Interviewer: One asparagine stands out at this site, a polar residue among greasy helix neighbours, near a stretch of strand. The target is a KEOPS complex subunit from Candidatus Bathyarchaeota, or possibly one domain of it: MGKARFKATIRFEAKNFRVAKAIALSVTPDNLTAPKGLKVKTMAVGRMVVSTVECNKSFETFLSTINDLIVCLQATEKSLRVV

The starting minibinder has 94 residues: DNSISLEFDKEERSLDVTLLGFSTETGSPREIDIEIPIDFDEDFDEDSFEAYAYFEGNKIIIKFNDKIVFELNFPNFVFPDKKKSSKIRIKIVN

Predicted complex (target, then binder):
Amino acid sequence: MGKARFKATIRFEAKNFRVAKAIALSVTPDNLTAPKGLKVKTMAVGRMVVSTVECNKSFETFLSTINDLIVCLQATEKSLRVV
Amino acid sequence: DNSISLEFDKEERSLDVTLLGFSTETGSPREIDIEIPIDFDEDFDEDSFEAYAYFEGNKIIIKFNDKIVFELNFPNFVFPDKKKSSKIRIKIVN
């Protein structure tokens, strides 16, 4: 297994475990639709949300993927705010 | 304490970047770790290089030997030390 050309990990702490898990579940389905050479995963570890991006495509694709992921995580956080 | 931390991994020949900030939406702390491979450039001199990072607003720019290797806008982060840059200079002492 070779090392990915570009790799990023995004970590942040959610309000509680339930929120972290909900965020991870809300963004996880995109893994199966990722183009070849691009791998995106989001997991909850306790209160911590951890997303990883591994990219063997262009640097521009890598940056675009990170940006899209951050936007998605932000939108999910907004959706899970206290009513 | 620094919003940007750069570290060179000699074994992996990668520039390891840590970004520390806060969500403008929730105030939660956030950490972004990026591994930028350097060894795909056959001319790389691991004994002498310069890497540094700086902010342009909420955009973070990282340069390695005068080449931009990372550039991305983080509009929903607060970086407490926006006016400071992190710089790594490695020189092997024989």

Designer: Every structure and binding change here is a computed prediction, not an observation.

Interviewer: Would I to V at binder position 34, with F to E at 49, tighten or loosen the predicted grip?

Designer: I34 lies in strand 3 and F49 in a loop. The start has no reliable docking, so neither has contacts to cite. The pair would loosen it, and the mutant's placement is just as uncertain.

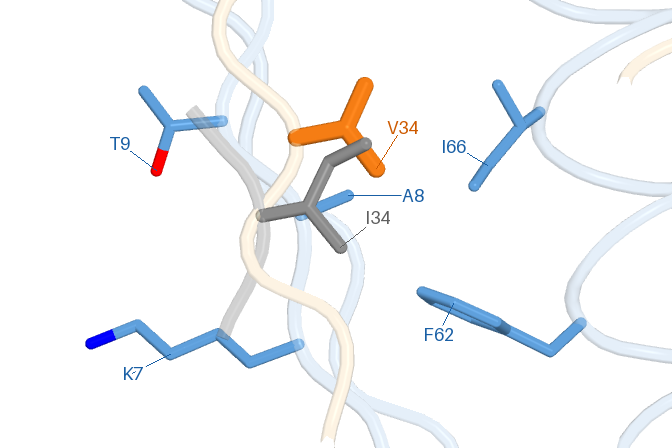
I to V at position 34 near target A8, F62 and I66, with the old side chain gray, the new orange and the target blue. Here and below, any dashes link polar atoms that lie close in one sampled model; the description keeps to bonds found in a majority of the models.

Interviewer: Take E to M at position 25, R to K at 30 and L to N at 72, in a loop, strand 3 and strand 6 respectively. Is this mutant predicted to bind worse?

Designer: Yes, worse, again with no dependable pose to explain why.

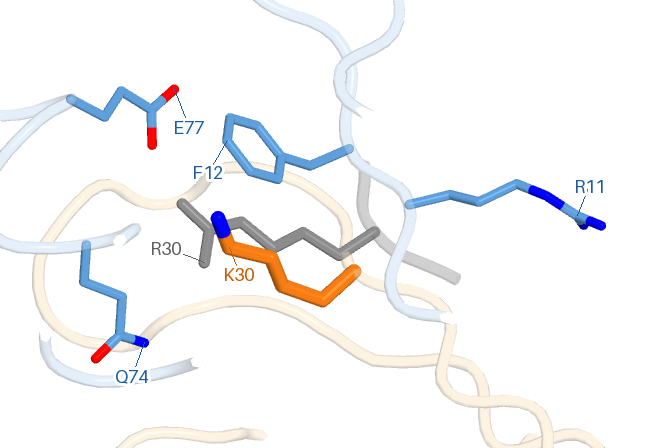
R to K at position 30, near target R11, F12, Q74 and E77.

Interviewer: Up, down or flat: modelled binding after E to A at position 25 and E to K at 35, in strand 3?

Designer: Down. The binder becomes less acidic, but with its position unresolved I can't blame charge.

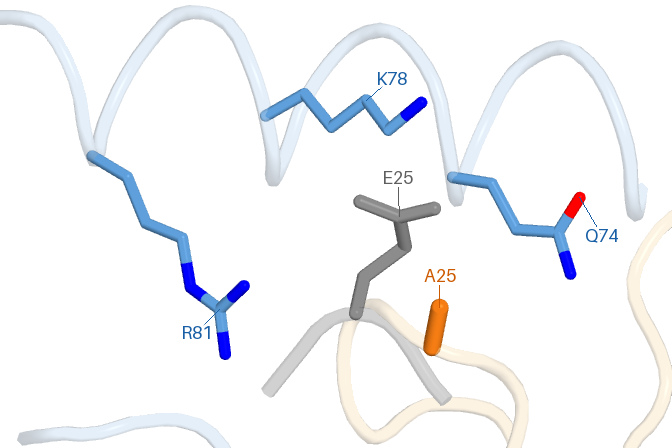
E to A at position 25, near target Q74, K78 and R81.

Interviewer: Suppose I say that R to E at position 30, I to E at 32 and F to M at 70 would impair recognition. True?

Designer: True, as predicted. Strand 3 gains acids and strand 6 loses a ring, and no convincing complex emerges.

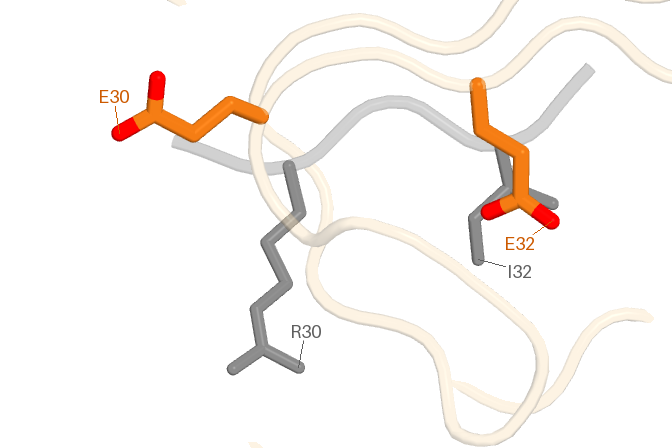
R to E at position 30 and I to E at 32, with the old binder laid onto the new pose and no target residue close enough to draw.

Interviewer: Do E to D at position 31, D to E at 33 and E to K at 35, all in strand 3, give better predicted affinity?

Designer: No, poorer. Two acids trade lengths and a charge reverses, but the docking remains too doubtful to interpret.

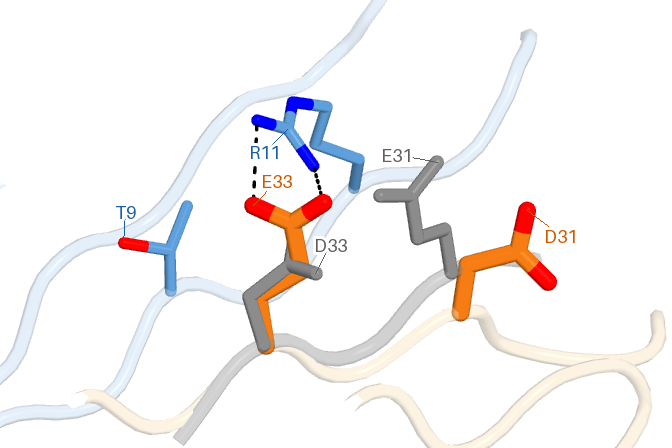
E to D at position 31 and D to E at 33, near target T9 and R11.

Interviewer: Would I to Y at position 32, I to D at 34 and N to Y at loop position 73 tighten or loosen the grip?

Designer: Loosen it, by prediction. Putting aspartate in a strand can be costly, though no trustworthy structure supports that explanation here.

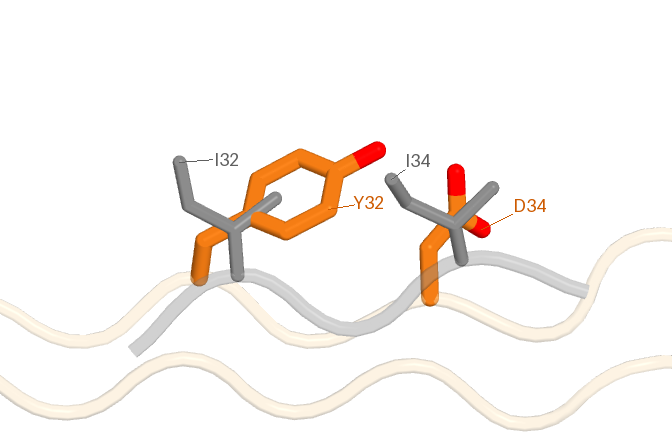
I to Y at position 32 and I to D at 34, with the old binder laid onto the new pose and no target residue within drawing range.

Interviewer: With T to M at loop position 26 and I to V at 34, is binding expected to be worse?

Designer: Yes, worse, and still without a settled pose. Both mutants carrying V34 fall behind, but neither isolates it.

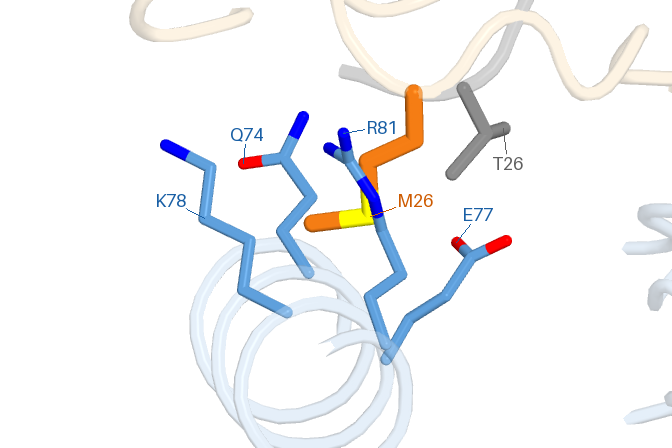
T to M at position 26, near target Q74, E77, K78 and R81.

Interviewer: Where does predicted binding go after I to L at position 34, L to Y at 72 and N to F at loop position 76?

Designer: It stays about flat. The added rings bring no clear docking, and the start remains the best design so far.

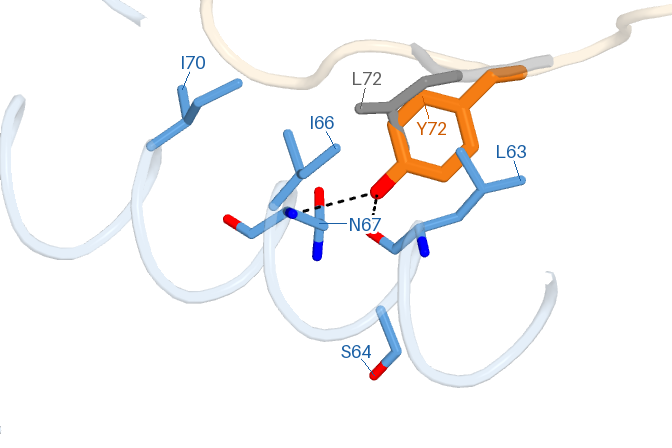
L to Y at position 72, near target L63, I66, N67 and I70.

Interviewer: R to Y at position 30 and L to W at 72 would impair recognition. True?

Designer: Neither old residue has an established partner. Not true: predicted recognition improves greatly, and both substitutions carry forward. A credible pose appears, with binder Y30 against the target's strand residues I10 and F12, and binder W72 against its helix residues L63 and N67. Broad rings probably bury these largely nonpolar surfaces well, although I can't divide the credit.

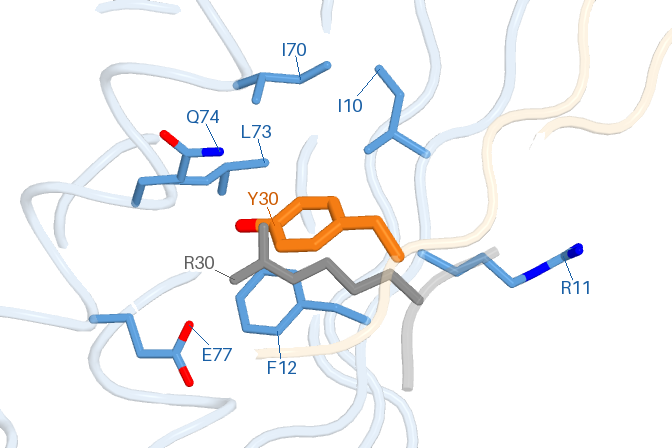
R to Y at position 30, near target I10, F12, L73 and E77.

Interviewer: Do E to D at position 25, E to K at 35 and F to Y at 77 beat that design's predicted affinity?

Designer: Binder E25 rests on target Q74 and forms a salt bridge with K78. E35 pairs backbones with target K7 and lies against it, while loop residue F77 touches target I70. No, affinity comes out poorer. D25 reaches K78 but loses the salt bridge, perhaps being too short. K35 keeps only the backbone bond, possibly repelled by K7. Y77 shifts to target V71 and Q74, and contacts gained elsewhere evidently don't compensate.

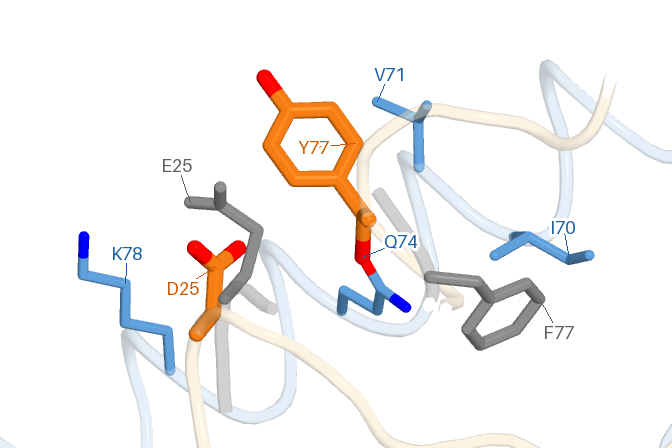
E to D at position 25 and F to Y at 77, near target I70, V71, Q74 and K78.

Interviewer: Would I to S at position 32, D to Y at 33 and W to I at 72 tighten or loosen the grip?

Designer: Binder I32 sits on target I10, D33 pairs backbones with T9 and forms a salt bridge to R11, and W72 covers L63 and N67. Loosen it, says the model. S32 and I72 only graze the target. Y33 keeps the backbone bond and leans on T9, but the salt bridge goes. Less nonpolar burial is a likely cause.

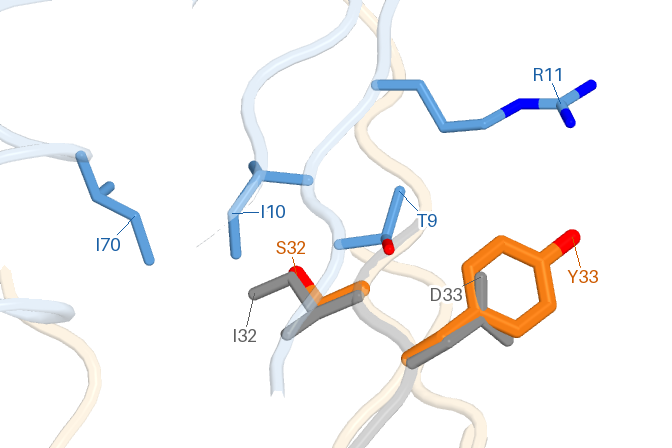
I to S at position 32 and D to Y at 33, near target T9, I10 and R11.

Interviewer: Is a mutant with N to S at position 73 and P to F at 75 worse than the best design so far?

Designer: In that loop, N73 just brushes target N67 and P75 rests against it. No, predicted binding is about equivalent, and neither is kept. S73 is similarly marginal and F75 finds no lasting partner, while binder W72 picks up target I70, which may offset the loss.

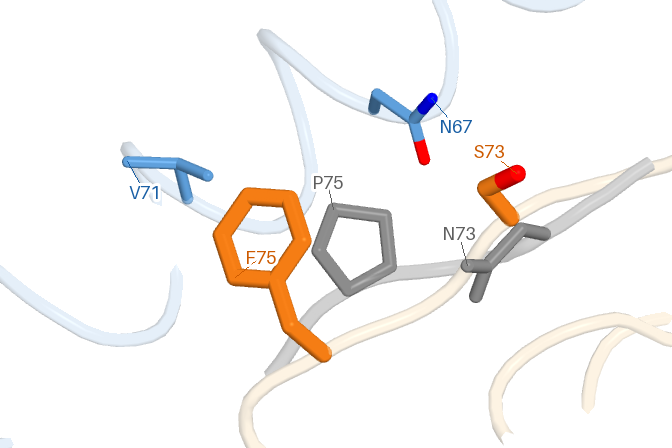
N to S at position 73 and P to F at 75, near target N67 and V71.

Interviewer: Up, down or flat after I to Q at position 36, N to I at 73 and V to E at 78?

Designer: I36 in strand 3 and V78 in a loop have no stable contacts, and N73 skims target N67. Predicted binding goes up, and all three carry forward. Binder Q36 lies on target F6 and F59, I73's backbone hydrogen-bonds to N67, and I34 gains I66. E78 has no regular partner. The wider coverage plausibly outweighs the losses, which include binder D33's salt bridge to R11 and F70's contact with L63, but no substitution is isolated.

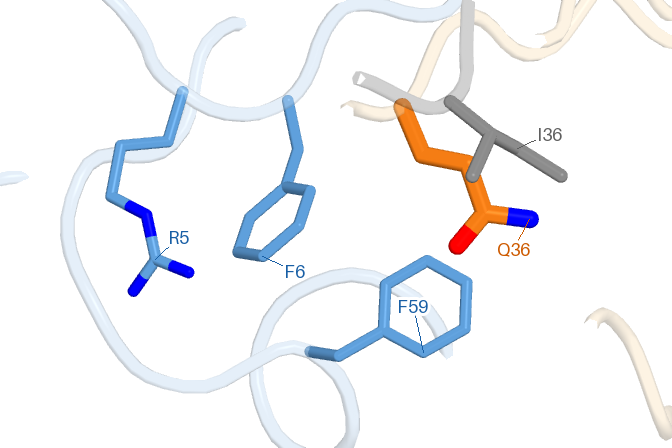
I to Q at position 36, near target R5, F6 and F59.

Interviewer: E to W at position 25 and T to S at 26 would impair recognition. True?

Designer: Binder E25 holds target Q74 and K78. T26 nestles against Q74, E77 and K78, hydrogen-bonding to E77 and, through its backbone, to R81. True, the prediction is weaker recognition. W25 makes no sustained contact, S26 retains only the E77 bond, and binder S23 releases Q74. This charged stretch of helix seems to favor an acid and threonine's extra methyl over bulk beside a serine.

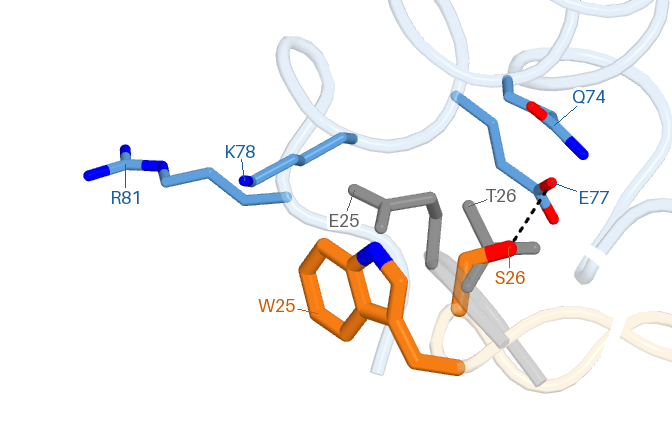
E to W at position 25 and T to S at 26, near target Q74, E77, K78 and R81.

Interviewer: Do E to A at position 35 and W to F at 72 give better affinity?

Designer: E35 now only pairs backbones with target K7, while W72 covers L63 and N67 and hydrogen-bonds to N67. No, predicted affinity is about equal, so neither is adopted. A35 keeps the pairing, which needs no particular side chain. F72 covers L63, I66 and N67. The N67 bonds from positions 72 and 73 vanish, while binder P75 gains a backbone bond to Q74. Ring packing may matter more here than tryptophan's hydrogen bond.

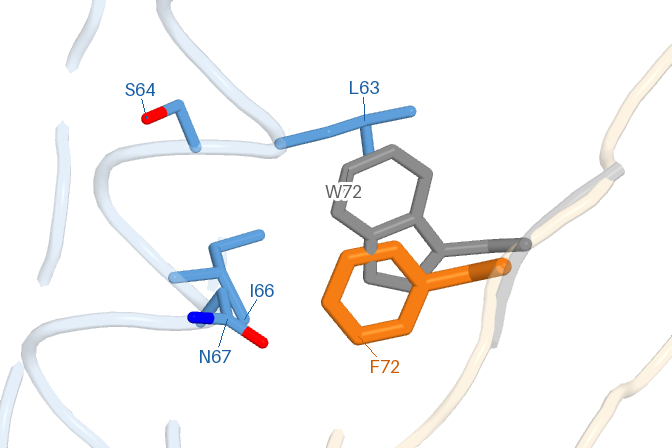
W to F at position 72, near target L63, I66 and N67.

Interviewer: Would D to P at position 33, F to Y at 70 and P to V at 75 tighten or loosen the grip?

Designer: Binder D33 pairs with target T9, F70 touches F59, and P75 rests on N67 and V71. The predicted grip loosens sharply, and the pose becomes unreliable. Proline lacks the backbone NH used in strand pairing, making P33 a natural suspect, though the other two may contribute.

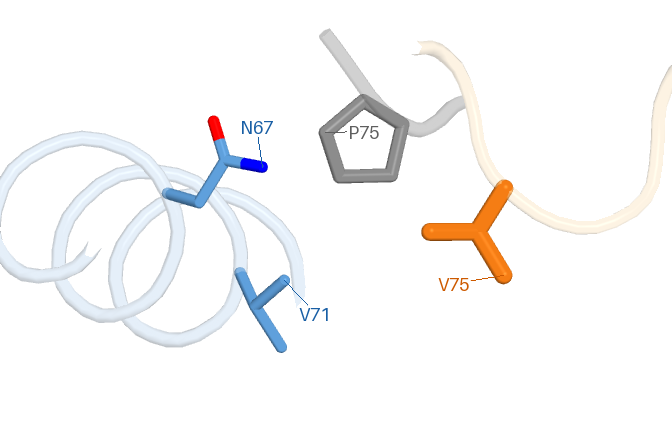
P to V at position 75 near target N67 and V71, with the mutant laid onto the earlier design's pose.

Interviewer: Which design comes out best overall?

Designer: The one with Y30, Q36, W72, I73 and E78, predicted to bind far better than the start, with a confident interface: DNSISLEFDKEERSLDVTLLGFSTETGSPYEIDIEQPIDFDEDFDEDSFEAYAYFEGNKIIIKFNDKIVFEWIFPNFEFPDKKKSSKIRIKIVN

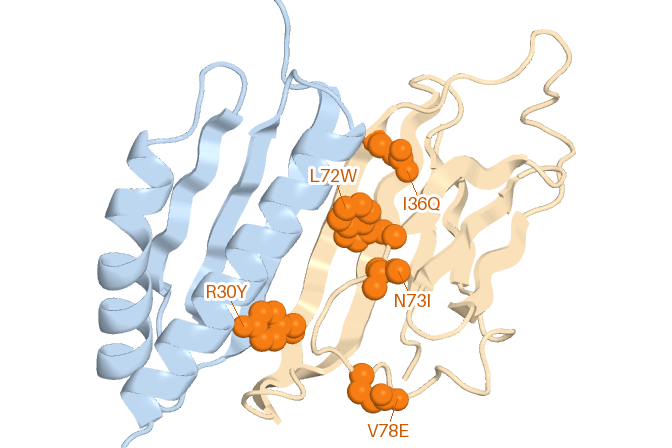
The whole final complex, with the target pale blue, the binder pale orange and side chains that differ from the start as orange spheres.

Interviewer: What does this target want from a binder?

Designer: The predictions favor a strand running alongside its own, with binder positions 31, 33 and 35 pairing backbones with target R11, T9 and K7, and E31 adding a salt bridge to R11. Between them, nonpolar side chains fit: Y30 on target I10 and F12, I32 on I10, and I34 on F62 and I66. Binder Q36, P37 and F70 cover the F6 and F59 patch.

Along the helix, they favor an aromatic at binder position 72, tryptophan or apparently phenylalanine, over target L63 and N67, with F77 on I70. The target's polar Q74, E77, K78 and R81 suit glutamate at 25, threonine at 26 and hydrogen bonds from binder S23, S28 and N76.

Judging from combined substitutions, they disfavor proline within the paired stretch, lysine at 35, smaller nonaromatic side chains at 32 and 72, and losing the salt bridge from 25.